Biochemist: How does a small protein grip a site that mixes acids, arginines, aromatic rings and the bare backbone of a glycine-rich loop? That is the problem posed by this cell wall hydrolase/autolysin from Desulfofarcimen acetoxidans.

The target sequence is: MRKNVVLDPGHGGQDPGAIGVNGLQEKKVNWDVANIVKEQLAGYDCVVHIMQPSCTNPNSTSSDELRLPVKYANNIKADFYLSVHENAGGGTGFESHVYTHPSELALKYQDAIHNEVAAYMAKFGFRDRGKRRSNFYVLRETNMPAVLLENLFIDSAANAAALQNPEFLHGLGNAIAYGIVLALGLKKI

The starting minibinder is: MSEKERRKRALRLAKKAFEEEGGPNVIMEVLQEFGFDEDFTEDDINLIDDEEDRKLFRKFLRRALSK

Predicted structure:
């Protein structure tokens, strides 16, 4: 039985997410990271779904971009949900989130993914802000283990420079993908 | 302590955590520790005297609600 993985590049369409250094849009970084993750997971025994409603509906609202990926994941009974974000608001570094009352699987998956990404980030001197719990819609309303990543601060000059570097983003997507492989016990095909 | 006073204290501690750590998510974490994460509203933000602090919290509440 192949596992279904939903990748939710946060924001999209009329919702750009945070606007960072030099006008960098969170939605574009999230989209690029999610596609690298999907590309890397293609070699493994899973089915990957990237869910961004604005890709097929130019009239998608901010509410649609938030709620429809969750609805899709619940409808197909996905095995894992990953929300991809960039942070903003005067900090630096990487953090991950699960729901305030997480399942044991959500904690296990957070641990595997977080440790791989944090190790990658450490190569560049980026701070590990820790594994956290939050009452976010995508974590609360999904019916399967869900993890949300805040991949650096788009309003930090050093963090934003990394997010604009294609080689950095490729490595970030690889770290996330390998974390998912470890978390779900995926096998190469 | 009254509920209003508990909410004012939570807001003060959330501001302090933000000043120390940065980023919007520490604000929500403090509110979660006080049990306000499910029912925190614009009315609660109005308990904050400083206008710039109200703008900050409003921005971060809206960002939290977009996730």
């Amino acid at each position: 039985m192949r596992k279904n993985v939903v990748l939710d590049p946060g924001h999209g369409g009329q919702d750009p997410g945070a606007i960072g250094v030099n006008g960098l849009q969170e939605k574009k970084v999230n989209w690029d990271v999610a596609n690298i993750v999907k590309e890397q997971l293609a070699g493994y025994d899973c089915v990957v779904h990237i869910m961004q409603p604005s890709c097929t509906n130019p009239n998608s609202t901010s509410s649609d971009e938030l709620r429809l990926p969750v609805k899709y994941a619940n409808n197909i009974k996905a095995d894992f949900y990953l929300s991809v974000h960039e942070n903003a608001g005067g900090g630096t570094g990487f953090e991950s989130h699960v729901y305030t009352h997480p399942s044991e699987l959500a904690l296990k998956y957070q641990d595997a993914i977080h440790n791989e990404v944090a190790a990658y980030m450490a190569k560049f001197g980026f701070r590990d802000r820790g594994k956290r719990r939050s009452n976010f819609y995508v974590l609360r309303e999904t019916n399967m283990p869900a993890v949300l990543l805040e991949n650096l601060f788009i309003d930090s000059a050093a963090n934003a420079a990394a997010l604009q570097n294609p080689e950095f983003l490729h490595g970030l997507g690889n770290a996330i993908a390998y974390g998912i492989v470890l978390a779900l016990g995926l096998k190469k095909i | 302590m009254s509920e209003k006073e508990r909410r004012k204290r939570a807001l003060r501690l959330a501001k302090k955590a933000f000043e120390e750590e940065g980023g919007p998510n520490v604000i929500m974490e403090v509110l979660q520790e006080f049990g306000f994460d499910e029912d925190f509203t614009e009315d609660d933000i109005n308990l904050i005297d400083d206008e710039e602090d109200r703008k900050l919290f409003r921005k971060f509440l809206r960002r939290a609600l977009s996730k």

Structural biologist: All structures here are computed, and every verdict on binding is a prediction from a modelled interface, not a measurement. Each step mutates the running best and is compared with it.

Biochemist: The first step is S66N. Binder S66, in helix 4, only grazes target H11 and L66. What happens?

Structural biologist: The mutation is predicted to be neutral. Asparagine hydrogen-bonds to target D15 and S62, but binder R63 loses its salt bridge to target E150, perhaps cancelling the gain. The starting design stays.

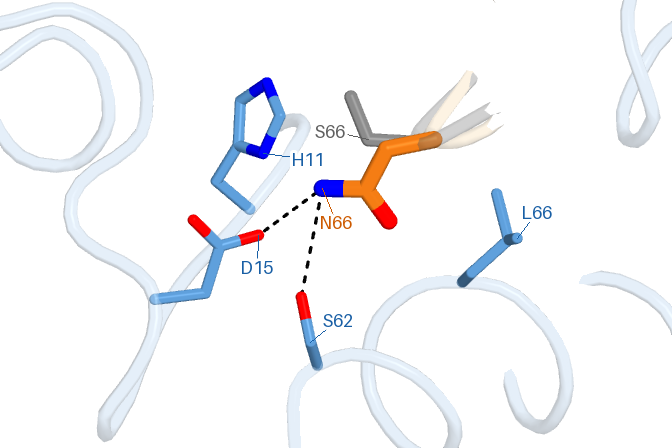
S66N near target H11, D15, S62 and L66, with the old side chain gray, the new one orange and target residues blue. Each close-up shows one of several predicted models, with close polar atoms joined by dashes; the text follows the consensus of the predictions, so the two can differ.

Biochemist: What about Q32M? This helix 2 glutamine rests against target S134 and hydrogen-bonds to the backbone of target R133 and N135.

Structural biologist: By the model, binding is about as likely, and Q32 stays. Methionine finds no lasting contact, and binder D37 loses its hydrogen bond to target N135. Those bonds appear dispensable here.

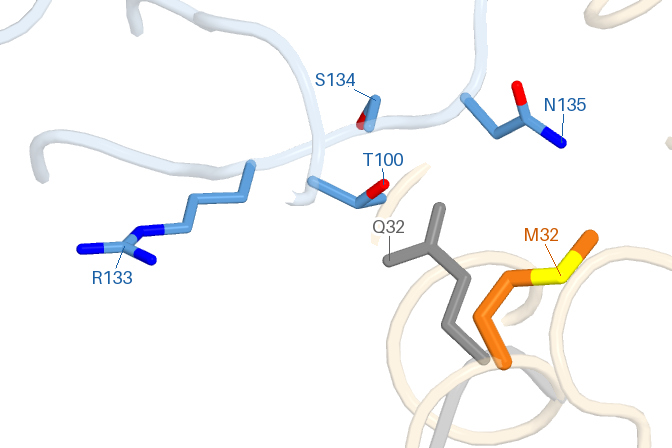
Q32M beside target T100, R133, S134 and N135.

Biochemist: Next is E29R+F60V. Binder E29, in helix 2, lies against target R132 in a salt bridge; binder F60, in helix 4, touches target G89.

Structural biologist: The pair is predicted to be strongly deleterious and is dropped. R29 puts positive charge beside target R132, and V60 makes no lasting contact. The binder's N25 hydrogen bond to target H97 and R63 salt bridge to target E150 also disappear. Repulsion is plausible, but neither mutation is isolated.

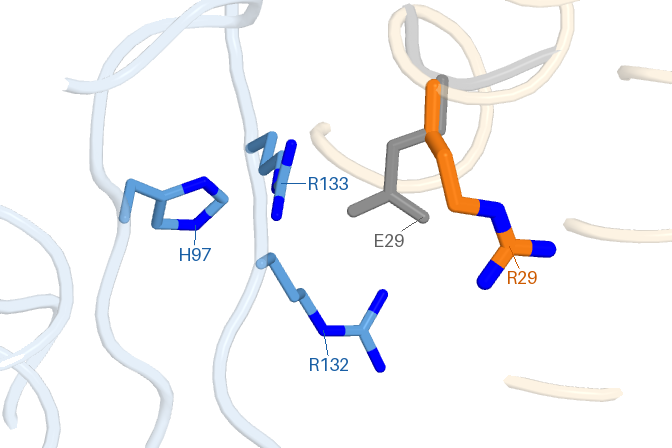
E29R with target H97, R132 and R133.

Biochemist: And R63V? In helix 4, this arginine forms salt bridges with target E26 and E150 and hydrogen-bonds to the target's E86 backbone.

Structural biologist: The prediction is neutral, so R63 remains. Valine has no persistent partner. Binder F18 and N25 gain contact with target G89 and F136 respectively, while binder P24 and F60 lose theirs. Salt bridges may barely repay the cost of stripping water from their charges.

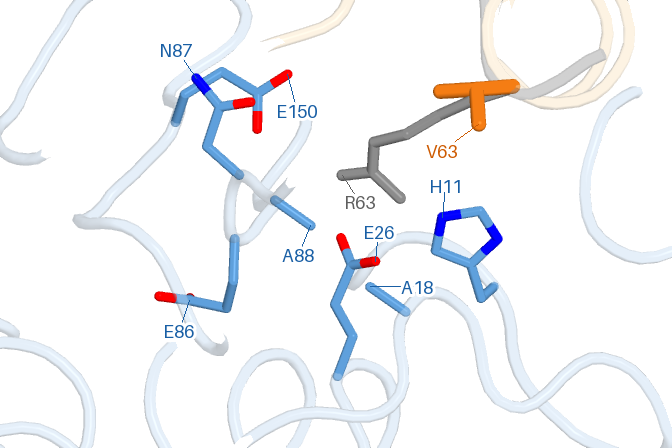
R63V with target E26, E86 and E150.

Biochemist: How does N25F fare? This helix 2 asparagine leans on target H97 and hydrogen-bonds to it and to target E95 and E150.

Structural biologist: It leaves binding no more or less likely, by the model, and is not adopted. The ring nestles against target N87, H97 and F136. Binder M28 gains contact with target S134 and F136, and binder K67 bonds to target H85, though binder P24 and F60 lose their contacts. Packing seemingly substitutes for hydrogen bonding.

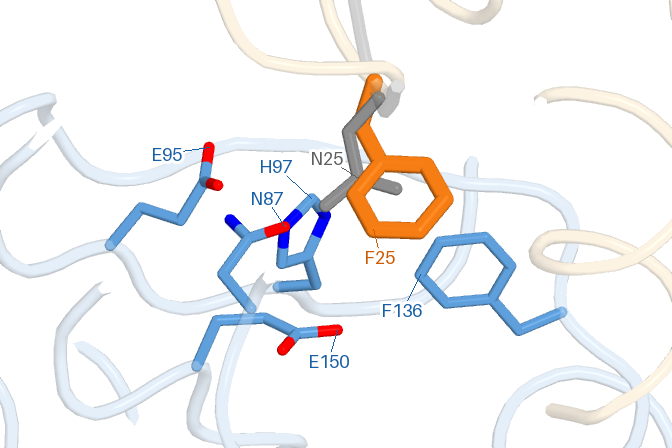
N25F among target N87, E95, H97, F136 and E150.

Biochemist: Now G22A, in the loop between binder helices 1 and 2. The glycine's backbone hydrogen-bonds to target R129.

Structural biologist: By the model, this variant is far less likely to bind, so glycine stays. No reliable placement emerges, leaving its contacts uncertain. The turn may need backbone angles that glycine adopts more easily than alanine.

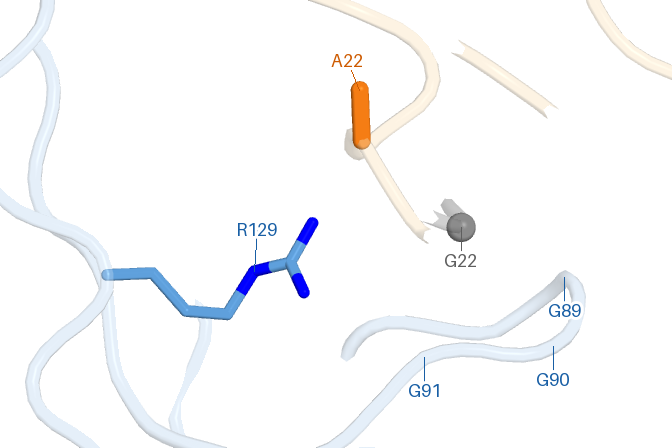
G22A laid onto the earlier design's pose, near target G89, G90, G91 and R129.

Biochemist: What of K67V? The binder's terminal lysine lies against target H85, F136 and L148, forms a salt bridge with target E150, and bonds backbone to backbone with target Y137 and V138.

Structural biologist: That is predicted to be deleterious and is discarded. Valine keeps the backbone bonds and touches target H85 and F136, but misses L148 and E150. Binder F18 gains contact with target G89, while binder P24 and F60 lose theirs. Valine may fill the pocket too little.

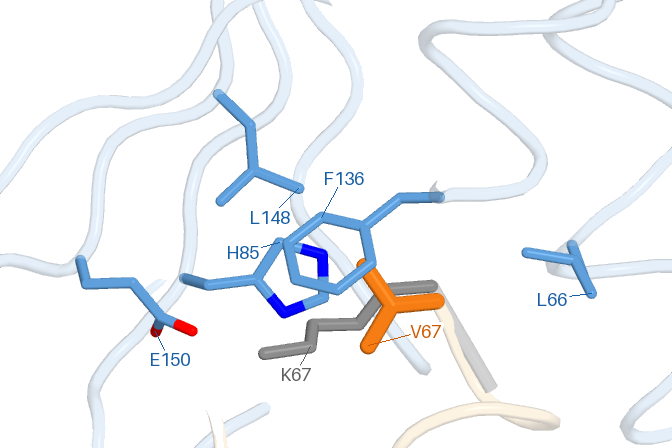
K67V with target H85, F136, L148 and E150.

Biochemist: Then comes L11I+F18Y, both in helix 1. Binder L11 has no regular target contact, and binder F18 just brushes target G89.

Structural biologist: The pair is predicted to be beneficial and becomes the running best. I11 stays off the interface, while Y18 hydrogen-bonds to the target's G89 backbone. A hydroxyl suits a loop that offers mostly backbone, so it is the likelier cause, though the mutations are not separated.

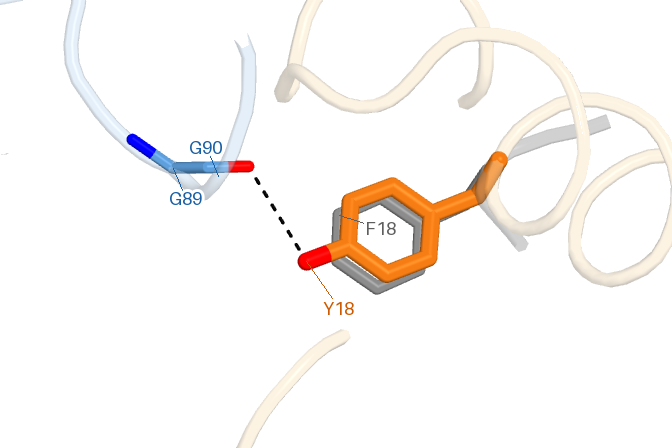
F18Y beside target G89 and G90.

Biochemist: What does N25P+K67M do? Binder N25 bonds to target E95, H97 and E150; binder K67 holds the target's H85, F136 and L148 pocket and pairs with E150.

Structural biologist: Binding becomes much less likely, by the model, and neither is kept. P25 only touches target H97. M67 retains the backbone bonds and target H85 and F136, but loses L148 and E150. Binder Y18 settles against target G89, while binder P24 leaves target A88. Losing both links to target E150 may matter, or proline may distort the helix.

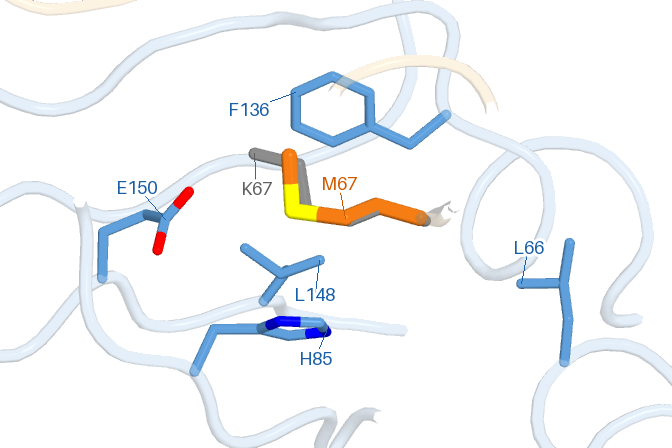
K67M with target H85, F136, L148 and E150.

Biochemist: And P24Y? This proline, at the start of binder helix 2, rests on target A88.

Structural biologist: The model makes it more likely to bind, and it joins the running best. Y24 covers target A88 and G89 and bonds backbone to backbone with A88. Binder Y18 presses against target G89, and binder N25 and M28 against target F136, although N25's hydrogen bond to target H97 and F60's contact vanish. Tyrosine probably helps by supplying a broad ring and the backbone NH that proline lacks.

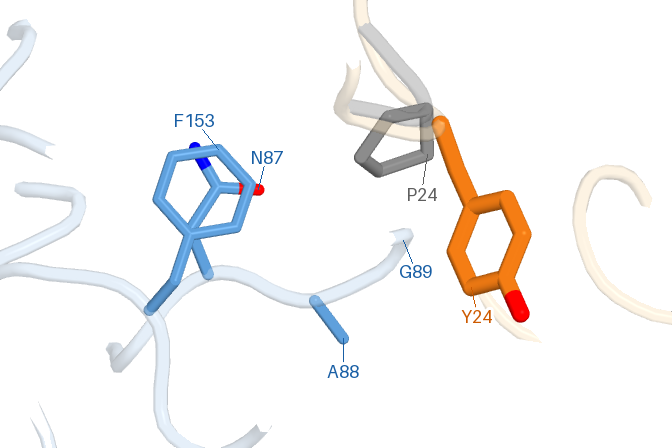
P24Y with target N87, A88, G89 and F153.

Biochemist: Next, E29Q+E38D. Binder E29 pairs with target R132, and binder E38, in a loop, hydrogen-bonds to target N135.

Structural biologist: A neutral prediction leaves the running best unchanged. Q29 hydrogen-bonds to target S134 and the R133 backbone, and D38 still reaches target N135. New polar bonds may compensate for the salt bridge.

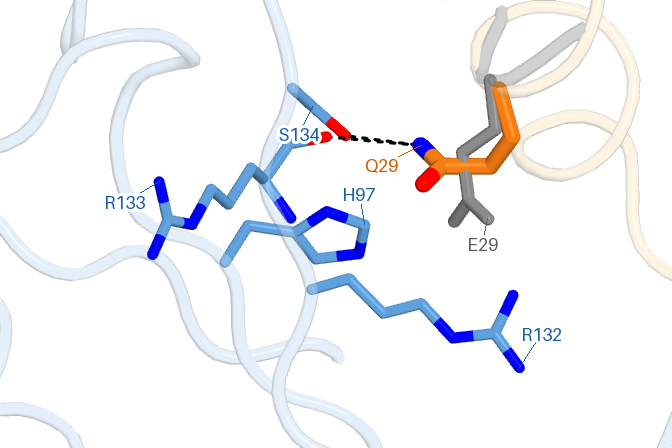
E29Q with target H97, R132, R133 and S134.

Biochemist: What about R63L? The binder's arginine now pairs with target E26, bonds to the target's E86 backbone and touches target A88.

Structural biologist: It is about equally likely to bind, by the model, and is not carried forward. Leucine lies against target G17 and A18, and binder E38 gains packing with target N135. Again the charge seems optional.

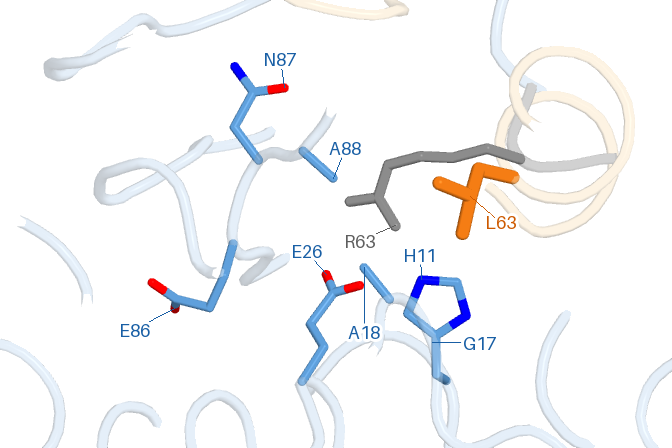
R63L with target G17, A18, E26, E86 and A88.

Biochemist: Now N25Y+V26A, in helix 2. Binder N25 bonds to target E95 and E150 and touches H97 and F136; binder V26 skims target R129 and R132.

Structural biologist: Together they are predicted to be deleterious, so both are dropped. Y25 contacts target H97 and R132 and bonds to the R133 backbone; A26 has no lasting partner. Binder E21 loses its bond to target R129, and binder E29 and Q32 lose packing. Since phenylalanine was tolerated at 25, ring size alone is an unlikely explanation, and either mutation could be responsible.

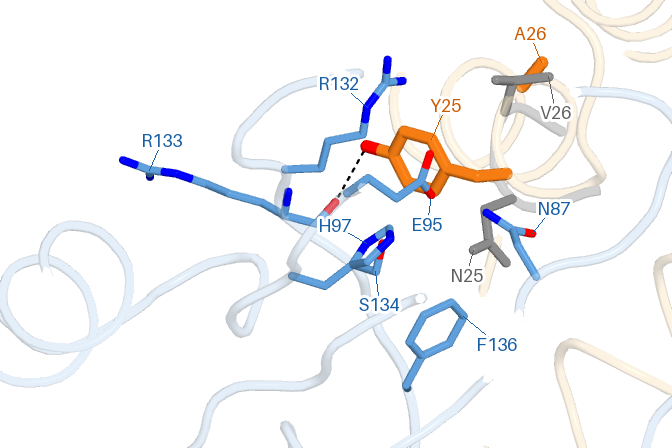
N25Y+V26A with target E95, H97, R132, R133 and F136.

Biochemist: How about E21R+E38Y? Binder E21, in helix 1, forms a salt bridge with target R132 and bonds through its backbone to target R129. Binder E38 bonds to target N135.

Structural biologist: The pair is predicted to be neutral and is left behind. R21 keeps the backbone bond but brings like charge near target R132, which binder E29 stops packing against. Y38 bonds to target Y99 and leans on N135, possibly offsetting the repulsion.

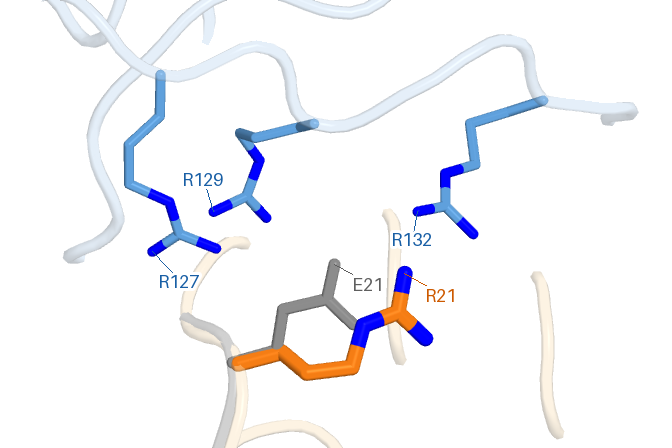
E21R with target R127, R129 and R132.

Biochemist: What does G22A do in the present running best, where the glycine's backbone still bonds to target R129?

Structural biologist: It is again predicted to be strongly deleterious, and glycine stays. Alanine holds no lasting contact, while binder N25 leaves target F136 and binder Q32 leaves target T100. This supports the idea that the turn needs glycine.

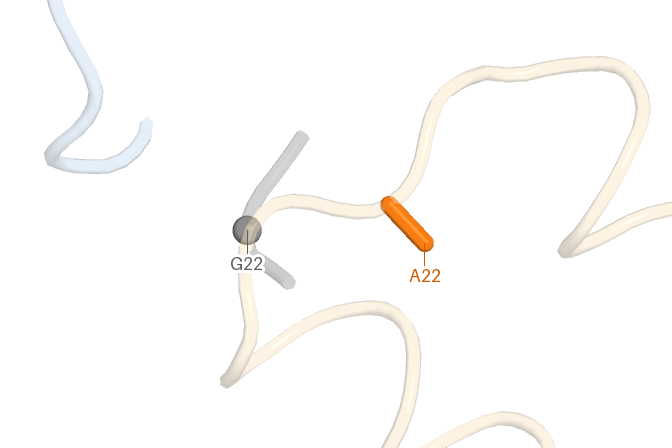
G22A with the old binder laid onto the new pose, and no target residue close enough to draw.

Biochemist: And K67I? The binder's lysine still touches target H85, F136 and L148 and pairs with E150.

Structural biologist: By the model, the chance of binding hardly moves, so lysine remains. Isoleucine keeps the backbone bonds and target H85 and F136. Binder E38 gains packing with target N135, and binder R63 leaves target A88. Valine's direct contacts were the same, so they don't explain the difference; extra bulk or the changed background might.

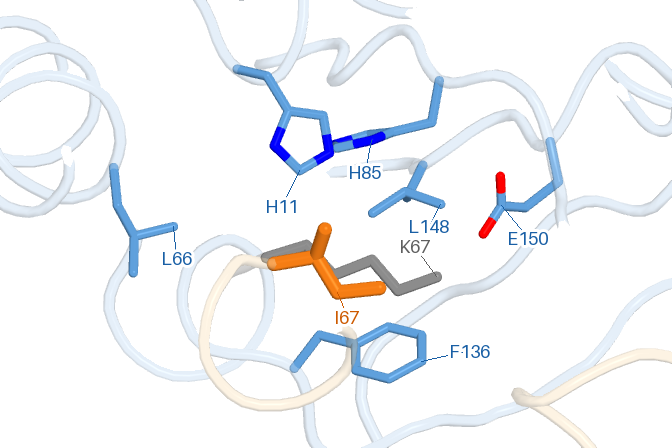
K67I with target H85, F136, L148 and E150.

Biochemist: Then Q32T+S66H. Binder Q32 touches target T100 and S134 and bonds to the R133 and N135 backbone; binder S66 grazes target H11, D15 and L66.

Structural biologist: This variant is less likely to bind, by the model, and is discarded. T32 just brushes target T100, and H66 makes only glancing contacts, including target S62 and H85. Methionine also lost the glutamine's bonds without penalty, so that loss alone is a poor explanation; the cause stays unresolved.

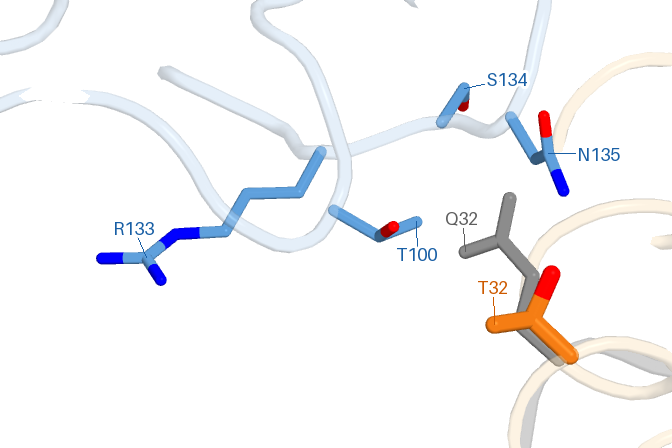
Q32T with target T100, R133, S134 and N135.

Biochemist: What about R63Q, where the binder's arginine engages target E26, E86 and A88?

Structural biologist: This is predicted to be neutral, and arginine stays. Glutamine finds no persistent partner, which fits valine and leucine in suggesting that this side chain contributes little.

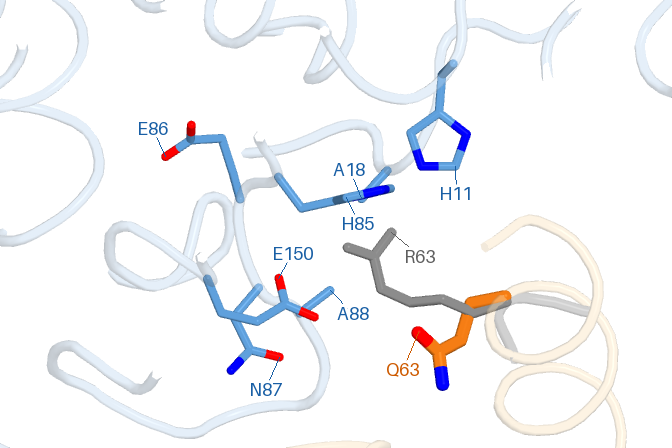
R63Q with target A18, E86, A88 and E150.

Biochemist: Which design comes out best overall?

Structural biologist: The one carrying L11I+F18Y+P24Y. By the model, it is far more likely to bind than the start, and its predicted interface is confident.

Its sequence is: MSEKERRKRAIRLAKKAYEEEGGYNVIMEVLQEFGFDEDFTEDDINLIDDEEDRKLFRKFLRRALSK

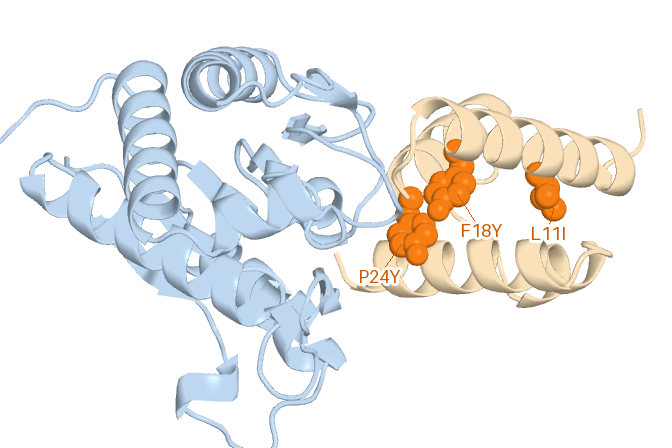
The final complex, target pale blue and binder pale orange, with side chains that differ from the start as orange spheres.

Biochemist: So what does this target want from a binder?

Structural biologist: The predictions favor recognition of the target's A88 and G89 loop by binder Y24, the G23 backbone and probably the Y18 hydroxyl. They favor glycine at binder 22, holding target R129 through its backbone; alanine there is the clearest thing to avoid.

Binder 25 accepts asparagine for target E95 and E150, or phenylalanine for target H97 and F136, whereas proline and tyrosine appear only in disfavored pairs. Binder 67 anchors to the target's Y137 and V138 backbone and suits lysine or isoleucine, with valine disfavored in the starting design.

Facing target R132, binder 29 suits glutamate or glutamine, and arginine there is suspect. Binder 38 and 63 look permissive, as do 32 and 66 for the single mutations tried. Overall, the predictions favor fitting the target's exposed backbone over preserving every salt bridge.